# Mutating a minibinder against PTS fructose transporter subunit IIA

Our target was PTS fructose transporter subunit IIA from Bacillaceae.

Target sequence: MMKKVIITGHGNYATGLKSSLDLLAGSNEDVIAIDFPAELNEQGLMKRMMDTVETFSDFEFLFICDILGGTPYKNAAVLANTNHRLEVVAGCNLGSILEGILQKDMMSLDELAEAMVNSSRKYTVKFERIIESAAFDGGITEEDGI

Starting binder: GKLQTPRGQAALLRFLKEQPFPSKIVVLRFLYDVRRNGGEITEAIVEAALARARKLSPRFARELERLIDEVRAQ

This is the structural model for those sequences.
Amino acid sequence: MMKKVIITGHGNYATGLKSSLDLLAGSNEDVIAIDFPAELNEQGLMKRMMDTVETFSDFEFLFICDILGGTPYKNAAVLANTNHRLEVVAGCNLGSILEGILQKDMMSLDELAEAMVNSSRKYTVKFERIIESAAFDGGITEEDGI
Amino acid sequence: GKLQTPRGQAALLRFLKEQPFPSKIVVLRFLYDVRRNGGEITEAIVEAALARARKLSPRFARELERLIDEVRAQ
Repeated sequence: MMKKVIITGHGNYATGLKSSLDLLAGSNEDVIAIDFPAELNEQGLMKRMMDTVETFSDFEFLFICDILGGTPYKNAAVLANTNHRLEVVAGCNLGSILEGILQKDMMSLDELAEAMVNSSRKYTVKFERIIESAAFDGGITEEDGI
Repeated sequence: GKLQTPRGQAALLRFLKEQPFPSKIVVLRFLYDVRRNGGEITEAIVEAALARARKLSPRFARELERLIDEVRAQ
């Protein structure tokens, strides 16, 4: 079964991320943005999420939520808890989402969610100074002669 | 042509794994477009991929073009 992705989060989280995804990877009709702005309440958000899932009833869905435990996440979790066509992740970064949206139909929904968690951890990094870490990185030497 | 042969698929996956992240996304989008088109590689899909590749590097675009041509010839 083919998949769609719903990005949802506070303010312009979803539309902001979609604009970056479109710029970097090209437009993608399988990526749907549902913002949670100040003027929308939990019930209004739930209705938008449910309407989207019902509109595309032949698809599985991955919800990509901004914050673990926020309203977007809790709404998505409620929906997914009784519907195995739906899955939920939170806290993913742009790199993980770029990779995930392009690979989504190459694996199961559960495998995709797990892969995105793993890649988010992989793509979240702290800058390492080369001079201070040259010997620390273990693989960078002053030419071993080989 | 179609991306049907195991050899062609393996070559694209190997090339994908060797790419730095921005180039990896371009290859992934190409594979995504082909998959959405029932596995058929069309001129429109190729041109879109190469246009994206050129924004990153003319050298990368030429490498991708050669690989796509090889895959289509199989």

Every structure and binding outcome you will meet here is a prediction, computed rather than measured.

## F21H+R36K

The short version for F21H+R36K: much worse predicted binding than the start, our initial running best. On the binder's second helix, Phe21 had rested against target Gly95, Leu98 and Tyr123, while Arg36 formed salt bridges with target Glu29 and Asp30. Histidine is more polar than phenylalanine, and lysine offers fewer hydrogen bonds than arginine. Either could have mattered, but this candidate could not be placed reliably.

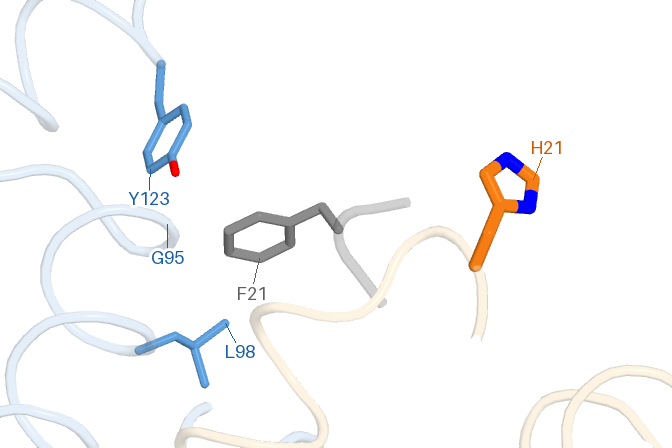
F21H laid onto the earlier pose near target Gly95, Leu98 and Tyr123, with the old side chain gray, the new one orange and target residues blue. These views use one predicted model apiece and draw its polar contacts as dashes; a bond that most other predictions lack is treated as absent in the text.

## R35F

The R35F variant was predicted to bind more strongly than the running best. Arg35, on helix 2, had leaned on target Asp105 and Met106 and hydrogen-bonded to the Asp105 backbone. Phenylalanine gave up that bond but kept both neighbors, and I suspect a nonpolar ring suited the methionine better. Binder Phe21 also reached target Glu99, and binder Arg36 reached target Met2. We carried R35F forward.

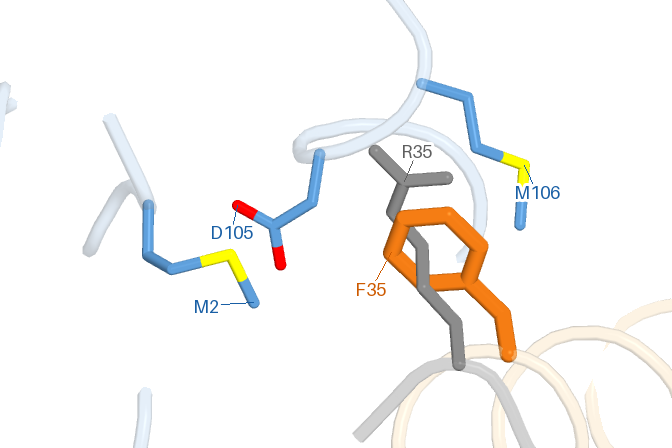
R35F with target Met2, Asp105 and Met106.

## L28Y

With L28Y, the binder was expected to hold the target far less avidly. Leu28, midway along helix 2, lay against target Glu99, Leu102 and Gln103. Tyrosine touched the same residues, but binder Lys24 lost a hydrogen bond to target Tyr123. Perhaps the larger ring fitted this helical surface poorly.

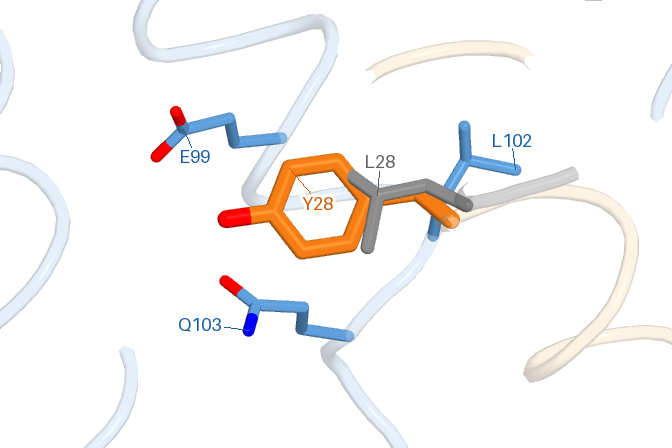
L28Y with target Glu99, Leu102 and Gln103.

## L13R+L56R

For L13R+L56R, predicted engagement with the target intensified. Neither leucine, on binder helices 1 and 3 respectively, had made steady contact. Arg13 made none either, and Arg56 only grazed target Leu24. Added charge might have complemented nearby acidic residues, but the contacts did not explain the gain. Both mutations joined the running best, and we could credit neither alone.

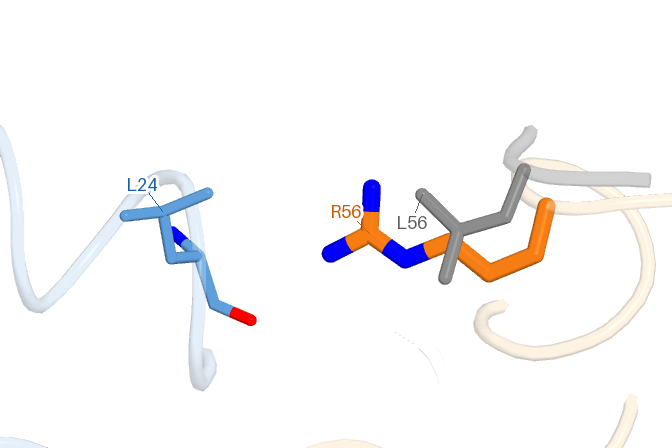
L56R with target Leu24.

## L28Y+R36L

According to the prediction, L28Y+R36L bound far worse than the running best. Tyr28 kept target Glu99 and Leu102 but missed Gln103. Arg36 had bridged to target Asp30 and Asp105, whereas uncharged Leu36 merely brushed Met2. Binder Tyr32 gained a hydrogen bond to Asp105, but binder Phe21 lost Leu98 and Glu99, and binder Lys24 lost its salt bridge. Remember that L28Y had already fared badly alone, so the cost of R36L stayed unclear.

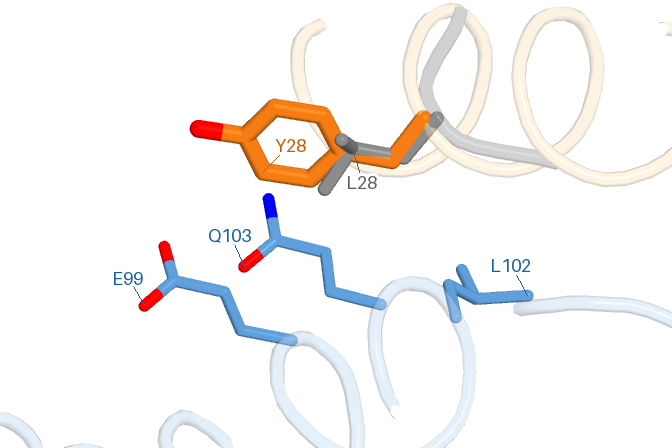
L28Y with target Glu99, Leu102 and Gln103.

## V26A

The short version for V26A: a large predicted loss of binding. Neither valine nor alanine at this helix 2 position touched the target steadily, and binder Phe35 even gained a contact with target Met2. So the contacts gave no explanation. My guess is that valine helped support the binder's own fold.

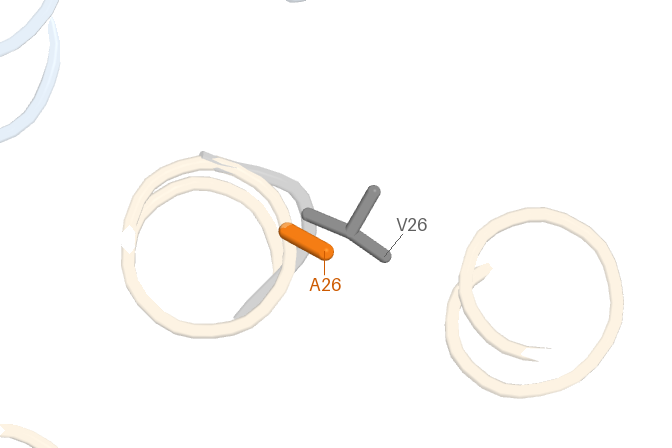
V26A, with no target residue close enough to draw.

## L28I

We expected the L28I variant to bind much more weakly than the running best. No trustworthy pose emerged to compare with leucine's fit against target Glu99, Leu102 and Gln103. Isoleucine is just as large and hydrophobic but branches nearer the backbone, which suggests that shape mattered here.

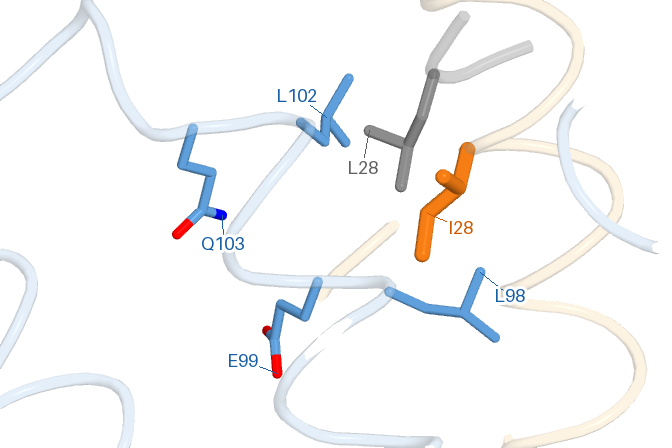
L28I with target Leu98, Glu99, Leu102 and Gln103.

## L28N

With L28N, the binder was predicted to grip the target far more loosely. Again, its placement was uncertain. Asparagine branches much as leucine does, but would bring a polar amide to target Leu102. Taken with tyrosine and isoleucine, this suggested that the site needed both leucine's shape and its oily character.

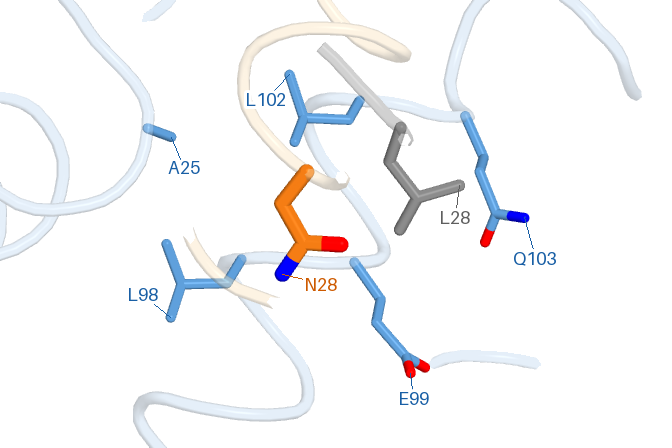
L28N laid onto the earlier pose near target Leu98, Glu99, Leu102 and Gln103.

## R13S+R36V

The R13S+R36V variant's modeled engagement faded. Binder position 13 had no steady target contact before or after. Valine at 36 gave up the salt bridges to target Asp30 and Asp105 and scarcely reached Met2. Those lost bridges plausibly outweighed any relief from repulsion by target Lys104, though R13S may have contributed too.

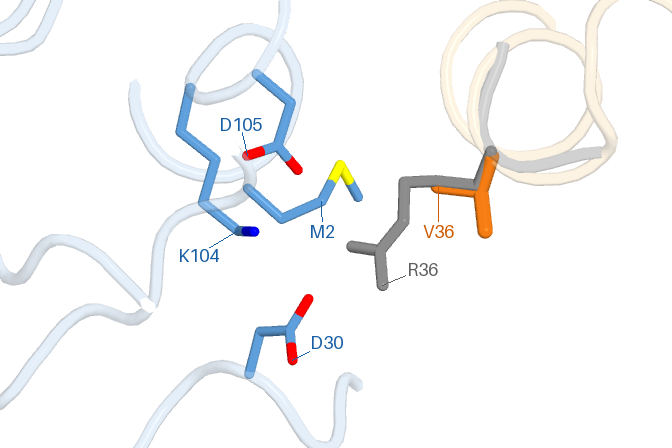
R36V with target Met2, Asp30, Lys104 and Asp105.

## R29F+R36N

The prediction put R29F+R36N far below the running best. Arg29, on helix 2, had hydrogen-bonded to the backbone of target Ala25, Gly26 and Ser27, where a helix runs into a loop, while resting on Leu102. A phenylalanine ring cannot donate those bonds, and asparagine at 36 cannot form salt bridges. With no dependable pose, we could not apportion the loss.

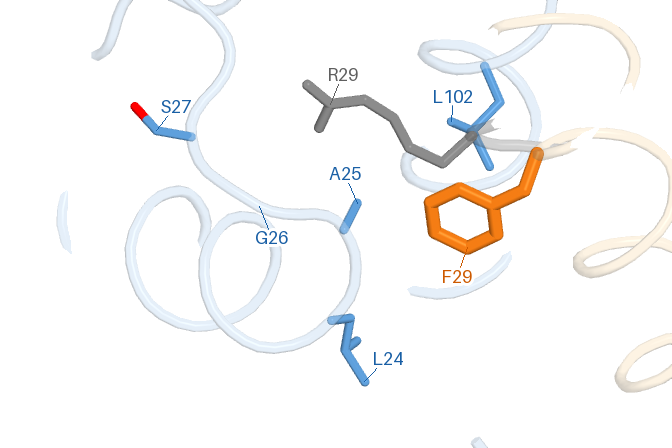
R29F with target Leu24, Ala25, Gly26, Ser27 and Leu102.

## I25M

The short version for I25M: much poorer computed binding. Ile25, on helix 2, had nestled against target Ala25 and Leu98, and methionine kept only Leu98. Binder Phe21 also lost target Glu99, and binder Tyr32 stopped packing against target Asn28. A compact, branched side chain seemed to fill this hydrophobic spot better than a flexible one.

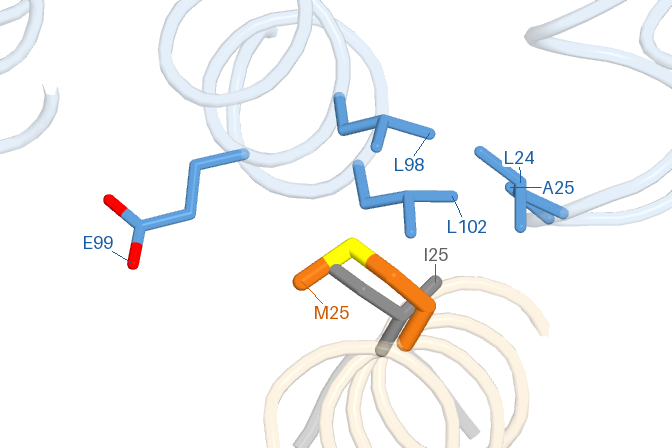
I25M with target Ala25, Leu98 and Leu102.

## R29M

The R29M variant was predicted to bind far more weakly than the running best. Here we saw position 29 changed alone. Methionine lay against target Ala25 and Leu102, but the backbone hydrogen bonds vanished and the binder shifted. Its Ile25 traded target Ala25 for Glu99 and Leu102, and its Phe21 lost Leu98 and Glu99. Arginine's bonds had apparently held the helix in register.

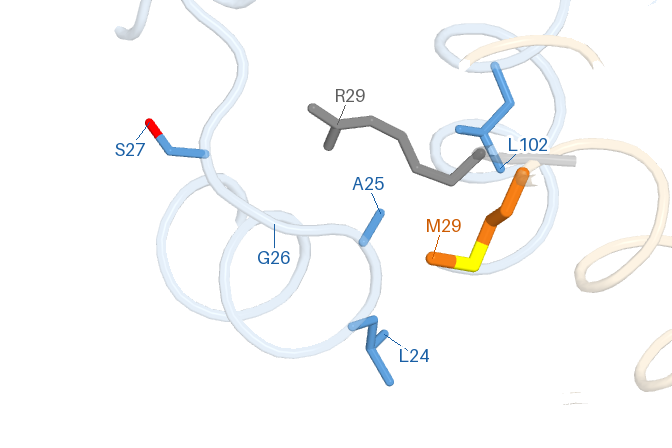
R29M with target Ala25, Gly26, Ser27 and Leu102.

## F21N+F35V

With F21N+F35V, the binder was expected to attach much less avidly. Phe21 had covered target Gly95, Leu98, Glu99 and Tyr123, and Phe35 had covered Asp105 and Met106. Shrinking both rings presumably removed packing at both ends of the binding helix, but no convincing pose emerged, and neither mutation was tested alone.

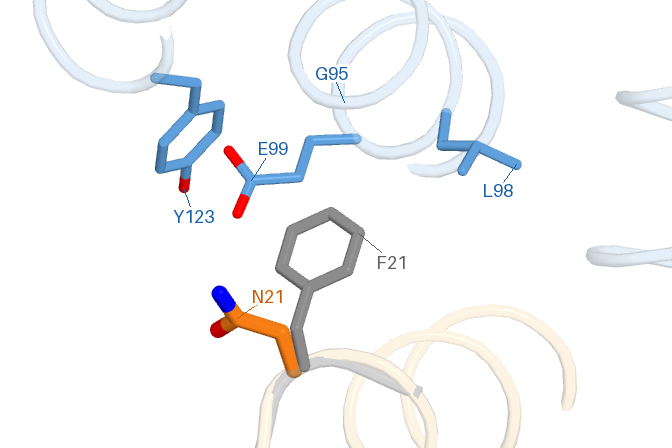
F21N laid onto the earlier pose near target Gly95, Leu98, Glu99 and Tyr123.

## K24W+L31V

Engagement by K24W+L31V was predicted to fall sharply. On helix 2, Lys24 had formed a salt bridge with target Glu99, whereas tryptophan found no steady partner. Binder position 31 only skimmed target Met106 with either side chain, and binder Phe21 lost Glu99. I would suspect the missing charge first, although valine, which favors helices less than leucine, could share the blame.

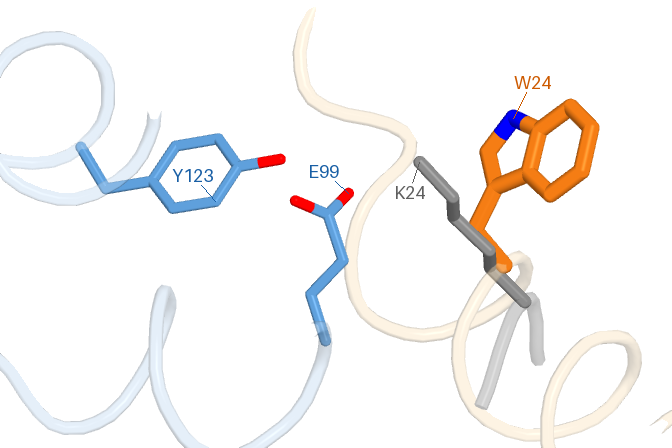
K24W with target Glu99 and Tyr123.

## P22L

According to the prediction, P22L bound better than the running best. Pro22, early in helix 2, had no steady target contact, and leucine made only a glancing one with target Leu24. That hardly explained the gain. Replacing proline may also have eased the backbone next to binder Phe21. We kept the mutation.

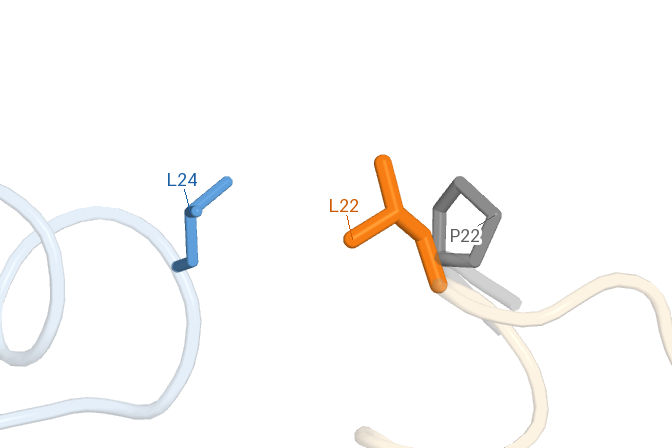
P22L with target Leu24.

## R29Q

The short version for R29Q: far worse predicted binding. Glutamine still touched target Leu102 but made none of the backbone bonds to Ala25, Gly26 and Ser27. Binder Ile25 lost target Ala25, and binder Lys24 approached the like charge of target Lys122, although binder Arg36 gained a bridge to Glu29. As with methionine, arginine's reach and multiple hydrogen-bond donors seemed to be what was missing.

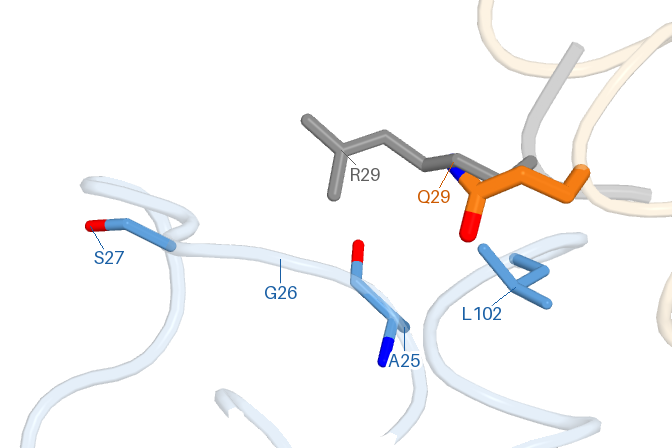
R29Q with target Ala25, Gly26, Ser27 and Leu102.

## Y32N

We expected Y32N to bind much more weakly than the running best. Tyr32, on helix 2, had hydrogen-bonded to target Asn28 and lain against Asn28, Leu102 and Lys104. Asparagine kept only Leu102. The binder shifted, and its Arg29 lost the bonds to target Gly26 and Ser27, so the tyrosine probably braced its neighbor as well.

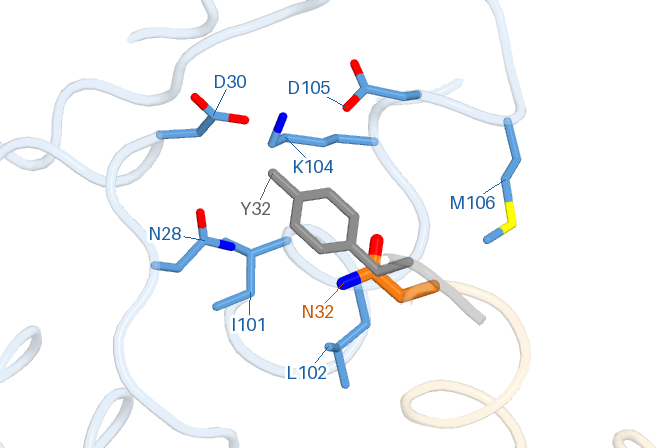
Y32N with target Asn28, Leu102 and Lys104.

## The final design

The best design overall carried L13R+P22L+R35F+L56R. It had a confidently modeled interface and was predicted to bind far better than the start.

Final sequence: GKLQTPRGQAALRRFLKEQPFLSKIVVLRFLYDVFRNGGEITEAIVEAALARARKRSPRFARELERLIDEVRAQ

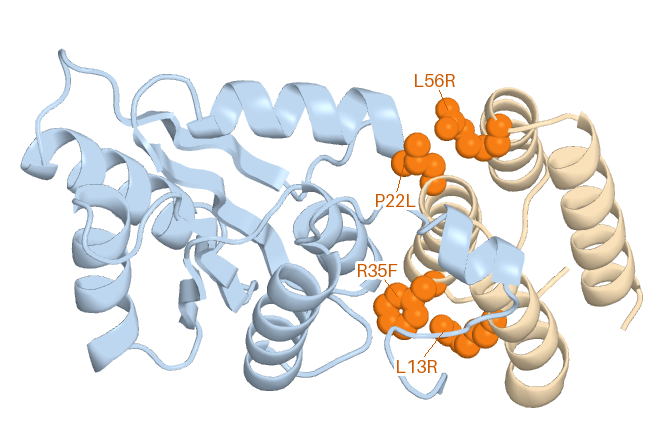
The final complex, with the target pale blue, the binder pale orange and side chains that differ from the start as orange spheres.

## What this target wants

So what should you take home? The predictions favor one binder helix with a closely fitted hydrophobic center: Ile25 against target Ala25, Leu98 and Leu102, and Leu28 against Glu99, Leu102 and Gln103. Beside these, they favor Arg29 bonding to the backbone of target Ala25 through Ser27, and Tyr32 supplying a ring and a hydrogen bond to Asn28.

Toward the ends, they favor phenylalanine at binder position 35, against target Asp105 and Met106. They also support keeping Phe21 against target Gly95, Leu98 and Tyr123, Lys24 paired with Glu99, and Arg36 paired with Asp30 and Asp105, though those three were only changed alongside other mutations. At the margins, they favor Leu22 and the Arg13 and Arg56 pair.

They argue against shrinking Tyr32, removing Arg29's hydrogen bonds, or making even conservative swaps at 25 and 28. And they caution against trimming a residue such as binder Val26 just because it makes no steady contact with the target.